# Substitutions in a minibinder against a bacterial EGF-like domain-containing protein

The starting design was a 63-residue minibinder, modelled with two helices lying against an EGF-like domain-containing protein from a Bacteroidota bacterium.

Target: MGLLLFTACKKDPCKNVSCQNGGTCNDGNCTCRLPWEGSRCEVDGRDKFVGAWSGTQNCGGSVDNVRFIITKSSVEATVILIEGEIRGELTSSTTFNVPNQQIVIQGTAYTISGNGVLNGNVLTLNLNISYGGQGGTCAYTLTRL

Starting binder: VNFNTRVERLERAAANMRELLEDARARGASPDLIRLYERTLYQIEQWILYEVFFGDFGSKAAQ

Backbone model:
């Protein structure tokens, strides 16, 4: 009698669920924190962005071919690195923010900000680039090589 | 460190990918993930070689 009541109280849908990377089991399902994904939070969601990307750059109607390398920070779990330097911070499984930041090219400081959106195999990147209070917007449409 | 040229930026990206690849191998990451990192590193190294011998793609300041 008492053992049956105790057994009924121990039914835990999370008993055999192992959520990785700090994920939390809720009602038999893992809830993951960025960047982690997958049924057990085992997939780094930044890896969807890692690789070589090519496509077009449109800066104020001027269209050029471009190629980018995207990698990820080895120390900051939600950060990707565009061309080894430009920081993107994940905001969802398919989006990132490019927070306002300064990039130095040949001794000249540029201010860059923007966002990226992955839709299927197409990465759309929008950057605001300025120097000395003058600036413009570039839109990128990229596919993985 | 001064990441002003595309070659310098690609060298930084390559170093980052080598670190990630070593960590992924040590943790026993999936073969698909290891191949992604290996392919990415290979592409970076090829673009570094191209930039060294033929000039740049997209680096206006290096010209």
């Amino acid at each position: 009698m008492g053992l049956l009541l105790f057994t009924a109280c121990k039914k835990d849908p999370c008993k055999n669920v192992s959520c990785q990377n700090g994920g939390t089991c809720n009602d038999g399902n893992c809830t993951c924190r960025l960047p982690w994904e997958g049924s057990r939070c085992e997939v780094d969601g930044r890896d969807k962005f890692v690789g070589a990307w090519s496509g077009t750059q449109n800066c104020g109607g001027s269209v050029d071919n471009v190629r980018f390398i995207i990698t990820k920070s080895s120390v900051e779990a939600t950060v990707i690195l565009i061309e080894g330097e430009i920081r993107g911070e994940l905001t969802s499984s398919t989006t990132f923010n490019v927070p306002n930041q300064q990039i130095v090219i040949q001794g000249t400081a540029y201010t860059i900000s923007g966002n990226g959106v992955l839709n299927g195999n197409v990465l759309t990147l929008n950057l605001n680039i300025s120097y000395g209070g003058q600036g413009g917007t570039c839109a990128y449409t990229l596919t993985r090589l | 460190v001064n990441f002003n040229t595309r070659v310098e930026r690609l060298e930084r990206a390559a170093a980052n990918m080598r670190e990630l690849l070593e960590d992924a191998r040590a943790r026993g990451a999936s073969p698909d993930l290891i191949r992604l990192y290996e392919r990415t590193l290979y592409q970076i190294e090829q673009w570094i070689l191209y930039e060294v011998f033929f000039g740049d793609f997209g680096s206006k300041a290096a010209q």

Every structure and binding outcome here came from computation, not experiment.

On the binder's first helix, Arg6 and Arg9 formed salt bridges with the target's Glu83, while Asn16 hydrogen-bonded to Thr71 and the Lys72 backbone. On its second, Tyr37 hydrogen-bonded to Asp47 and Lys72, and Trp47 lay against a largely hydrophobic patch. Each mutant was built on, and compared with, the incumbent, the best design so far. Substitutions always refer to the binder, and their contact partners to the target.

## N4Y and R9E

Asn4, in a loop, rested on Val104, and Arg9 paired with Glu83. Binding-wise, the mutant was predicted to be impaired. No reliable pose emerged, but a glutamate facing Glu83 could have turned attraction into repulsion.

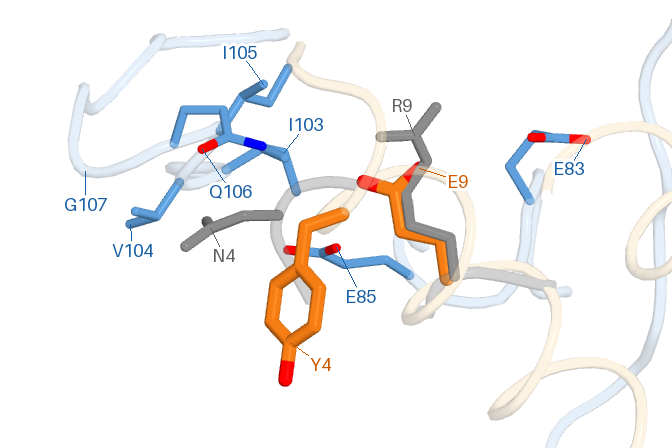
N4Y and R9E overlaid on the earlier pose near Glu83 and Val104, with old side chains gray, new ones orange and target residues blue. Dashes in these pictures mark polar contacts in a single prediction; the text counts only contacts that most of the models share.

## L33V and F57Y

Leu33 lay against Asp47, while the loop residue Phe57 had no lasting contact. Put simply, this pair was predicted to loosen binding. The mutant's placement was uncertain; valine, shorter and less suited to helices, may have supported the contact poorly.

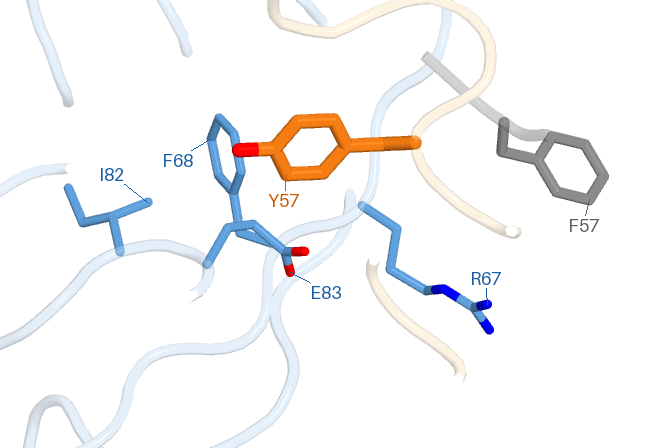
F57Y near Arg67, Phe68 and Glu83.

## L20Y and W47F

Leu20 touched Lys72, and Trp47 spanned Ala52, Arg67, Phe68, Ile69 and Leu145. Swapped into the incumbent, these changes impaired predicted binding and left no dependable pose. Phenylalanine's smaller ring probably covered less of the patch.

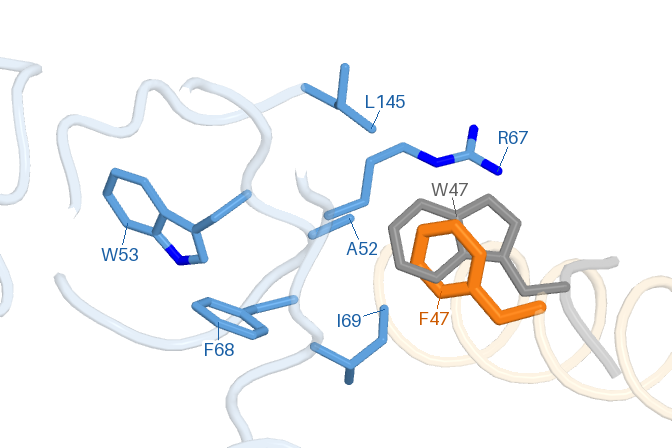
W47F overlaid on the earlier pose beside Ala52, Ile69 and Leu145.

## R9M, A13V and L20W

Arg9 bridged to Glu83, Ala13 grazed Ile69, Thr71 and Gly84, and Leu20 met Lys72. All told, the mutant was expected to bind more weakly. Its docking was unresolved, though added bulk at positions 13 and 20 might have held the helix away.

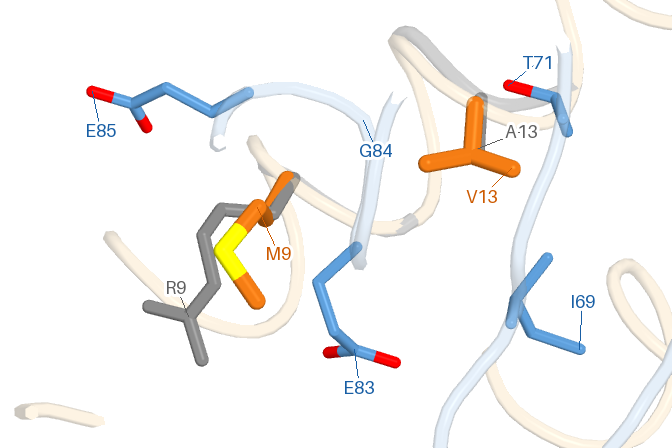
R9M and A13V overlaid on the earlier pose near Ile69, Thr71 and Glu83.

## A13F and E19D

Ala13 sat lightly against the target, and Glu19 only brushed Ser74. Predicted binding decreased, with no trustworthy pose. A light contact need not mean spare room, and phenylalanine may not have fitted.

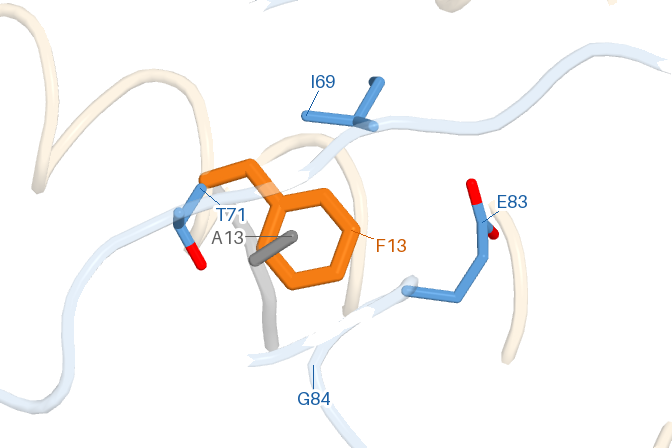
A13F beside Ile69, Thr71 and Gly84.

## A13V, N16L and L36I

Alongside small Ala13, Asn16 bonded to Thr71 and Lys72, while Leu36 skimmed Asp47, Val50 and Arg144. The outcome was a predicted loss of binding. The geometry was uncertain, but leucine's side chain cannot reproduce asparagine's hydrogen bonds, a plausible cost.

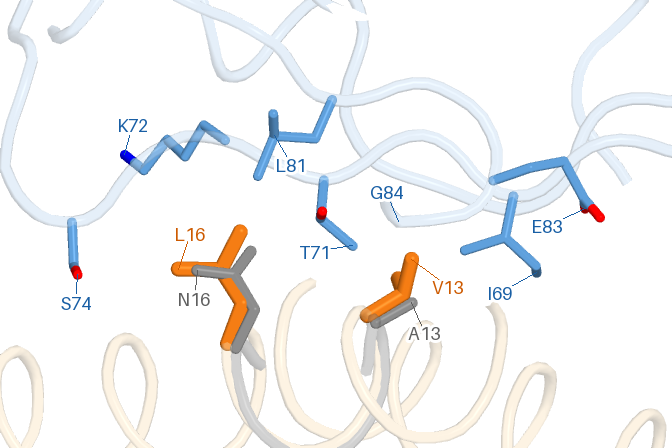
N16L and A13V overlaid on the earlier pose near Ile69, Thr71 and Lys72.

## R9K and Y37T

Arg9 paired with Glu83; Tyr37 bonded to Asp47 and Lys72 and leaned on Val50. In binding terms, the mutant was predicted to be worse, and it found no clear placement. Lysine preserved the charge, but threonine was probably too short to reach tyrosine's partners.

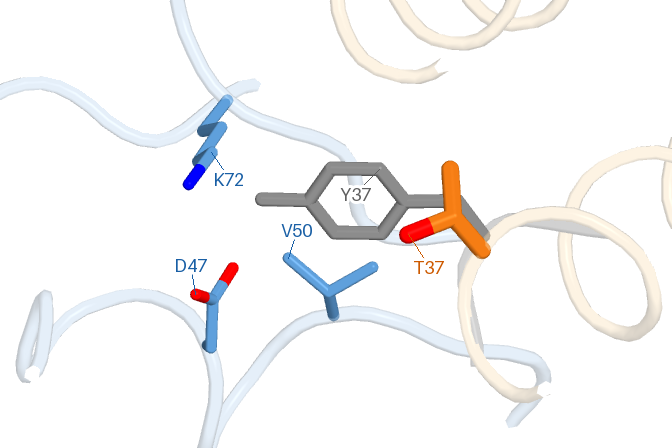
Y37T overlaid on the earlier pose beside Asp47, Val50 and Lys72.

## A13L, L20R and A62G

Ala13 lay near Ile69, Leu20 rested on Lys72, and Ala62 had no stable partner. In short, the mutant was expected to stick less tightly. No convincing complex formed; crowding at position 13 or a positive charge beside Lys72 could have contributed.

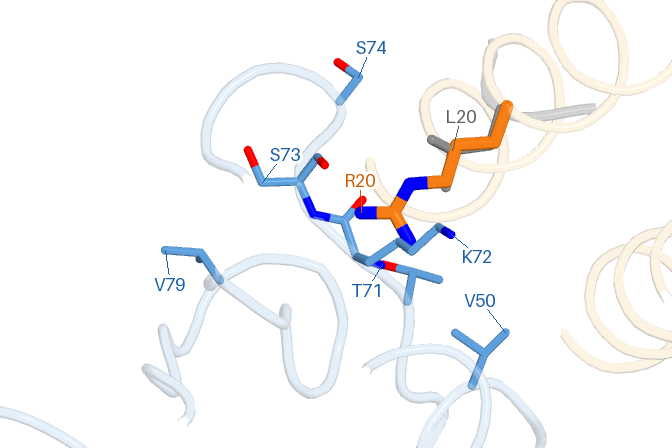
L20R overlaid on the earlier pose near Thr71, Lys72 and Ser74.

## R9H and L33A

Arg9 reached Glu83, and Leu33 covered Asp47. Introduced into the incumbent, the pair weakened modelled binding and left the pose in doubt. Both replacements were shorter and may have fallen short of the target.

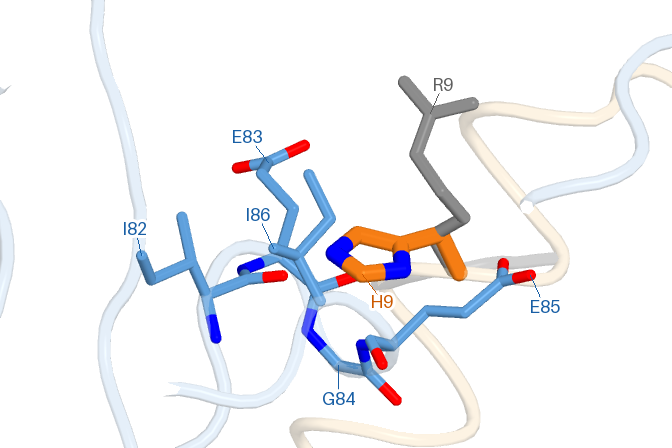
R9H overlaid on the earlier pose near Glu83 and Glu85.

## R6Y, E19T and L20F

Arg6 bonded to the Arg67 backbone and paired with Glu83, Glu19 grazed Ser74, and Leu20 touched Lys72. Overall, the mutant was predicted to bind more weakly. It could not be placed reliably, but uncharged tyrosine would have forfeited Arg6's salt bridge.

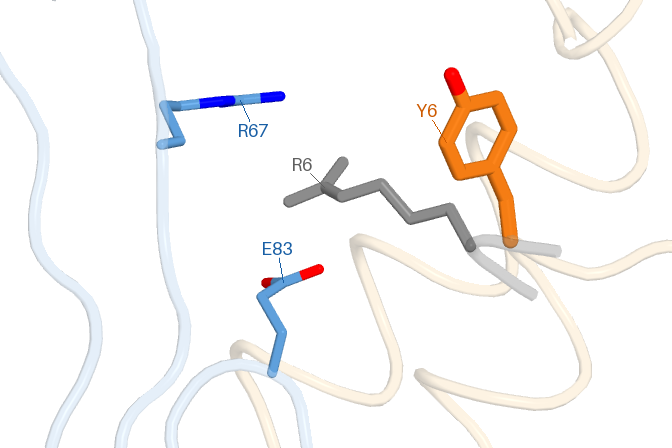
R6Y overlaid on the earlier pose beside Arg67 and Glu83.

## L36Y, Q43M and A61G

Leu36 lightly touched Asp47, Val50 and Arg144, Gln43 lay on Ala52 and Ile69, and Ala61 had no steady partner. Computed binding went down. With no credible pose, contacts offered no explanation.

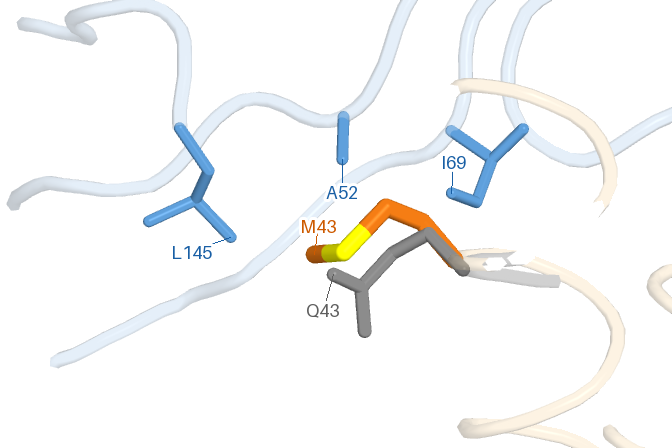
Q43M overlaid on the earlier pose near Ala52, Ile69 and Leu145.

## L10K and E19I

Leu10 skimmed Ile69 and Glu83, and Glu19 skimmed Ser74. The result was an expected loss of binding, without a settled pose. Lysine may have been ill-suited beside hydrophobic Ile69, despite the nearby acid. None of the mutants so far had displaced the starting design.

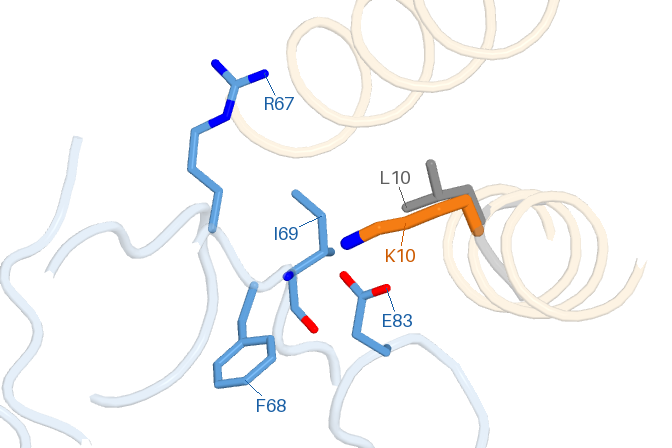
L10K overlaid on the earlier pose near Ile69 and Glu83.

## Y50E and A61L

Neither Tyr50, on the second helix, nor Ala61, in the tail, had a steady target contact. Binding-wise, the mutant was predicted to be greatly improved, and it became the incumbent.

Glu50 formed a salt bridge with Arg67, while Leu61 found no regular partner. Elsewhere, the binder's Phe3 gained a backbone-to-backbone hydrogen bond with Gln106, Arg9 lost its bridge to Glu83, and Arg6 came close to the like-charged Arg67. Glu50 plausibly anchored the helix and offset that repulsion, although the two substitutions were not tested separately.

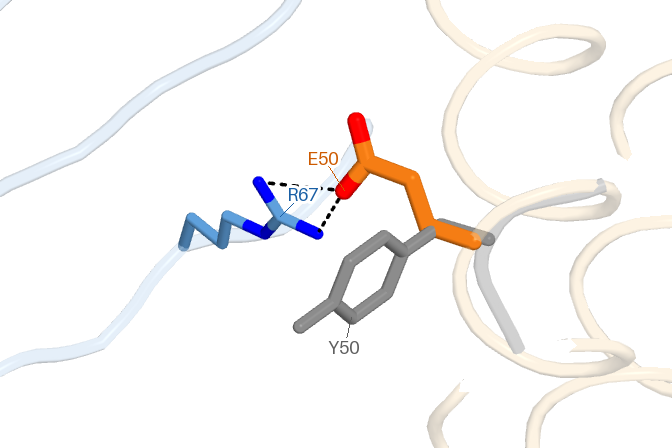
Y50E beside Arg67.

## R9V, I44W and L61T

In the new incumbent, Arg9 rested on Ile105, Ile44 lay on Ile69, and Leu61 had no fixed contact. Put simply, these changes were predicted to loosen binding sharply. No dependable pose remained; tryptophan may have overfilled the space at Ile69, and valine lacked arginine's reach.

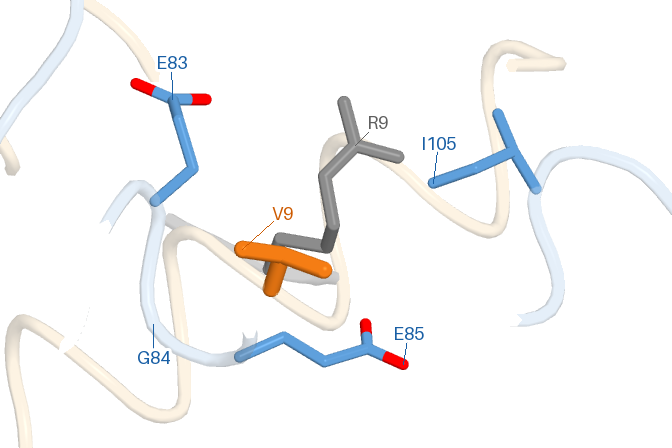
R9V overlaid on the earlier pose near Glu83, Glu85 and Ile105.

## R9Q, R12Q and L61N

Arg9 lay on Ile105, Arg12 formed a salt bridge with Glu85, and Leu61 was unengaged. Swapped into the incumbent, this set severely impaired predicted binding.

Gln9 merely brushed Glu83 and Glu85, Gln12 grazed Gly84, and Asn61 had no steady partner. The binder's Asn4 also lost its hydrogen bonds to Glu85 and the Val104 backbone, and Arg6 lost its bond to the Arg67 backbone. Removing positive charge opposite this acidic stretch probably loosened the whole N-terminal region.

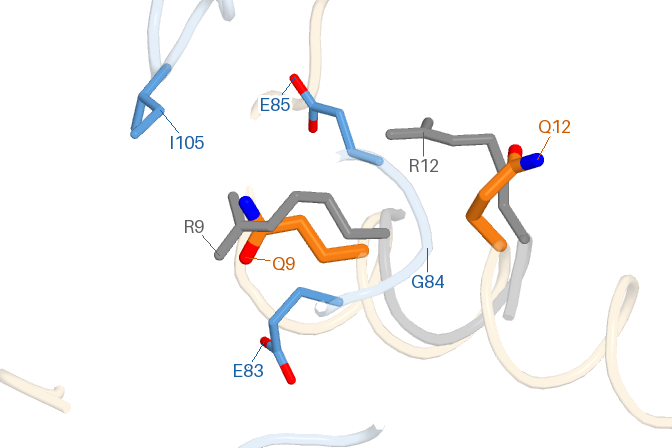
R9Q and R12Q near Glu83, Gly84 and Glu85.

## L36H, Q43Y and A62L

In the incumbent, Leu36 sat on Asp47 and Val50, Gln43 sat on Ala52 and Ile69, and Ala62 had no lasting contact. All told, the mutant was predicted to bind more strongly, and it took over.

His36 kept the Val50 contact and added a hydrogen bond to its backbone. Tyr43 lay across Ala52 and Leu145, and Leu62 reached Ile112 and Ile129. The new bond and broader hydrophobic cover could each have helped, but their shares were not separated.

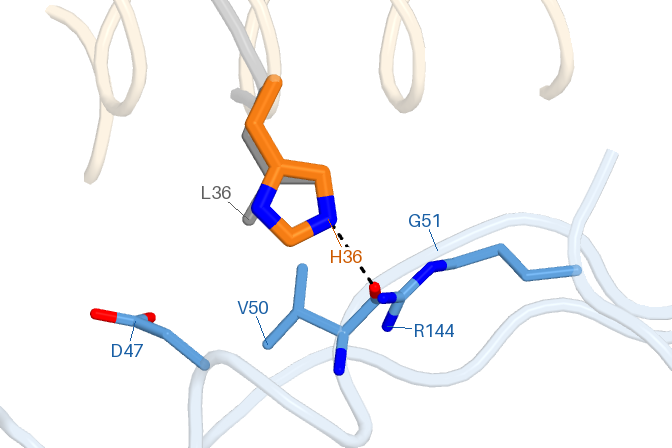
L36H beside Asp47, Val50 and Gly51.

## The resulting design

The best design overall carried L36H, Q43Y, Y50E, A61L and A62L, and was predicted to bind far better than the start, with a confidently modelled interface. Here the binder's Leu61 rested on Phe68 and Glu83, and its Arg39 bonded to the Leu145 backbone.

Final binder: VNFNTRVERLERAAANMRELLEDARARGASPDLIRHYERTLYYIEQWILEEVFFGDFGSKLLQ

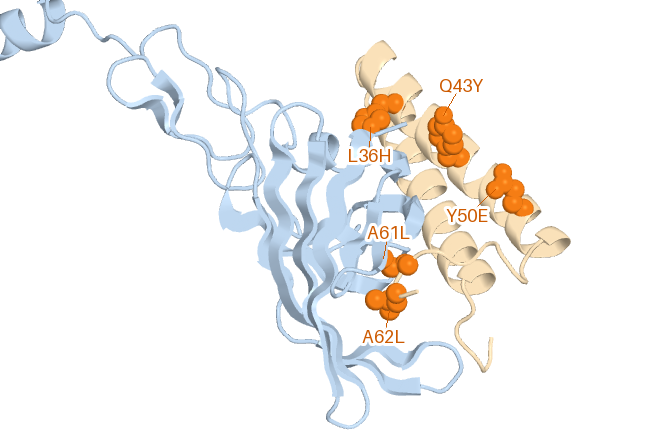
The final complex, with the target pale blue, the binder pale orange and side chains that differ from the start as orange spheres.

## What this target wants

The predictions favored complementary charges: binder Arg6 and Arg12 facing the target's Glu83 and Glu85, and binder Glu50 facing Arg67. They favored hydrophobic cover from Tyr43, Ile44 and Trp47 over the target's Ala52, Ile69 and Leu145, with leucines in the tail and Arg9's long side chain on Ile105. Binder Asn4, Asn16, His36 and Tyr37 supplied hydrogen bonds.

Changes to avoid, by these predictions, included enlarging the binder's Ala13 or Ile44, replacing Leu20 with an aromatic residue or arginine, shrinking Leu33, Tyr37 or Trp47, and removing the arginines at positions 6, 9 and 12. Every mutant combined substitutions, so each single-position preference remains an inference.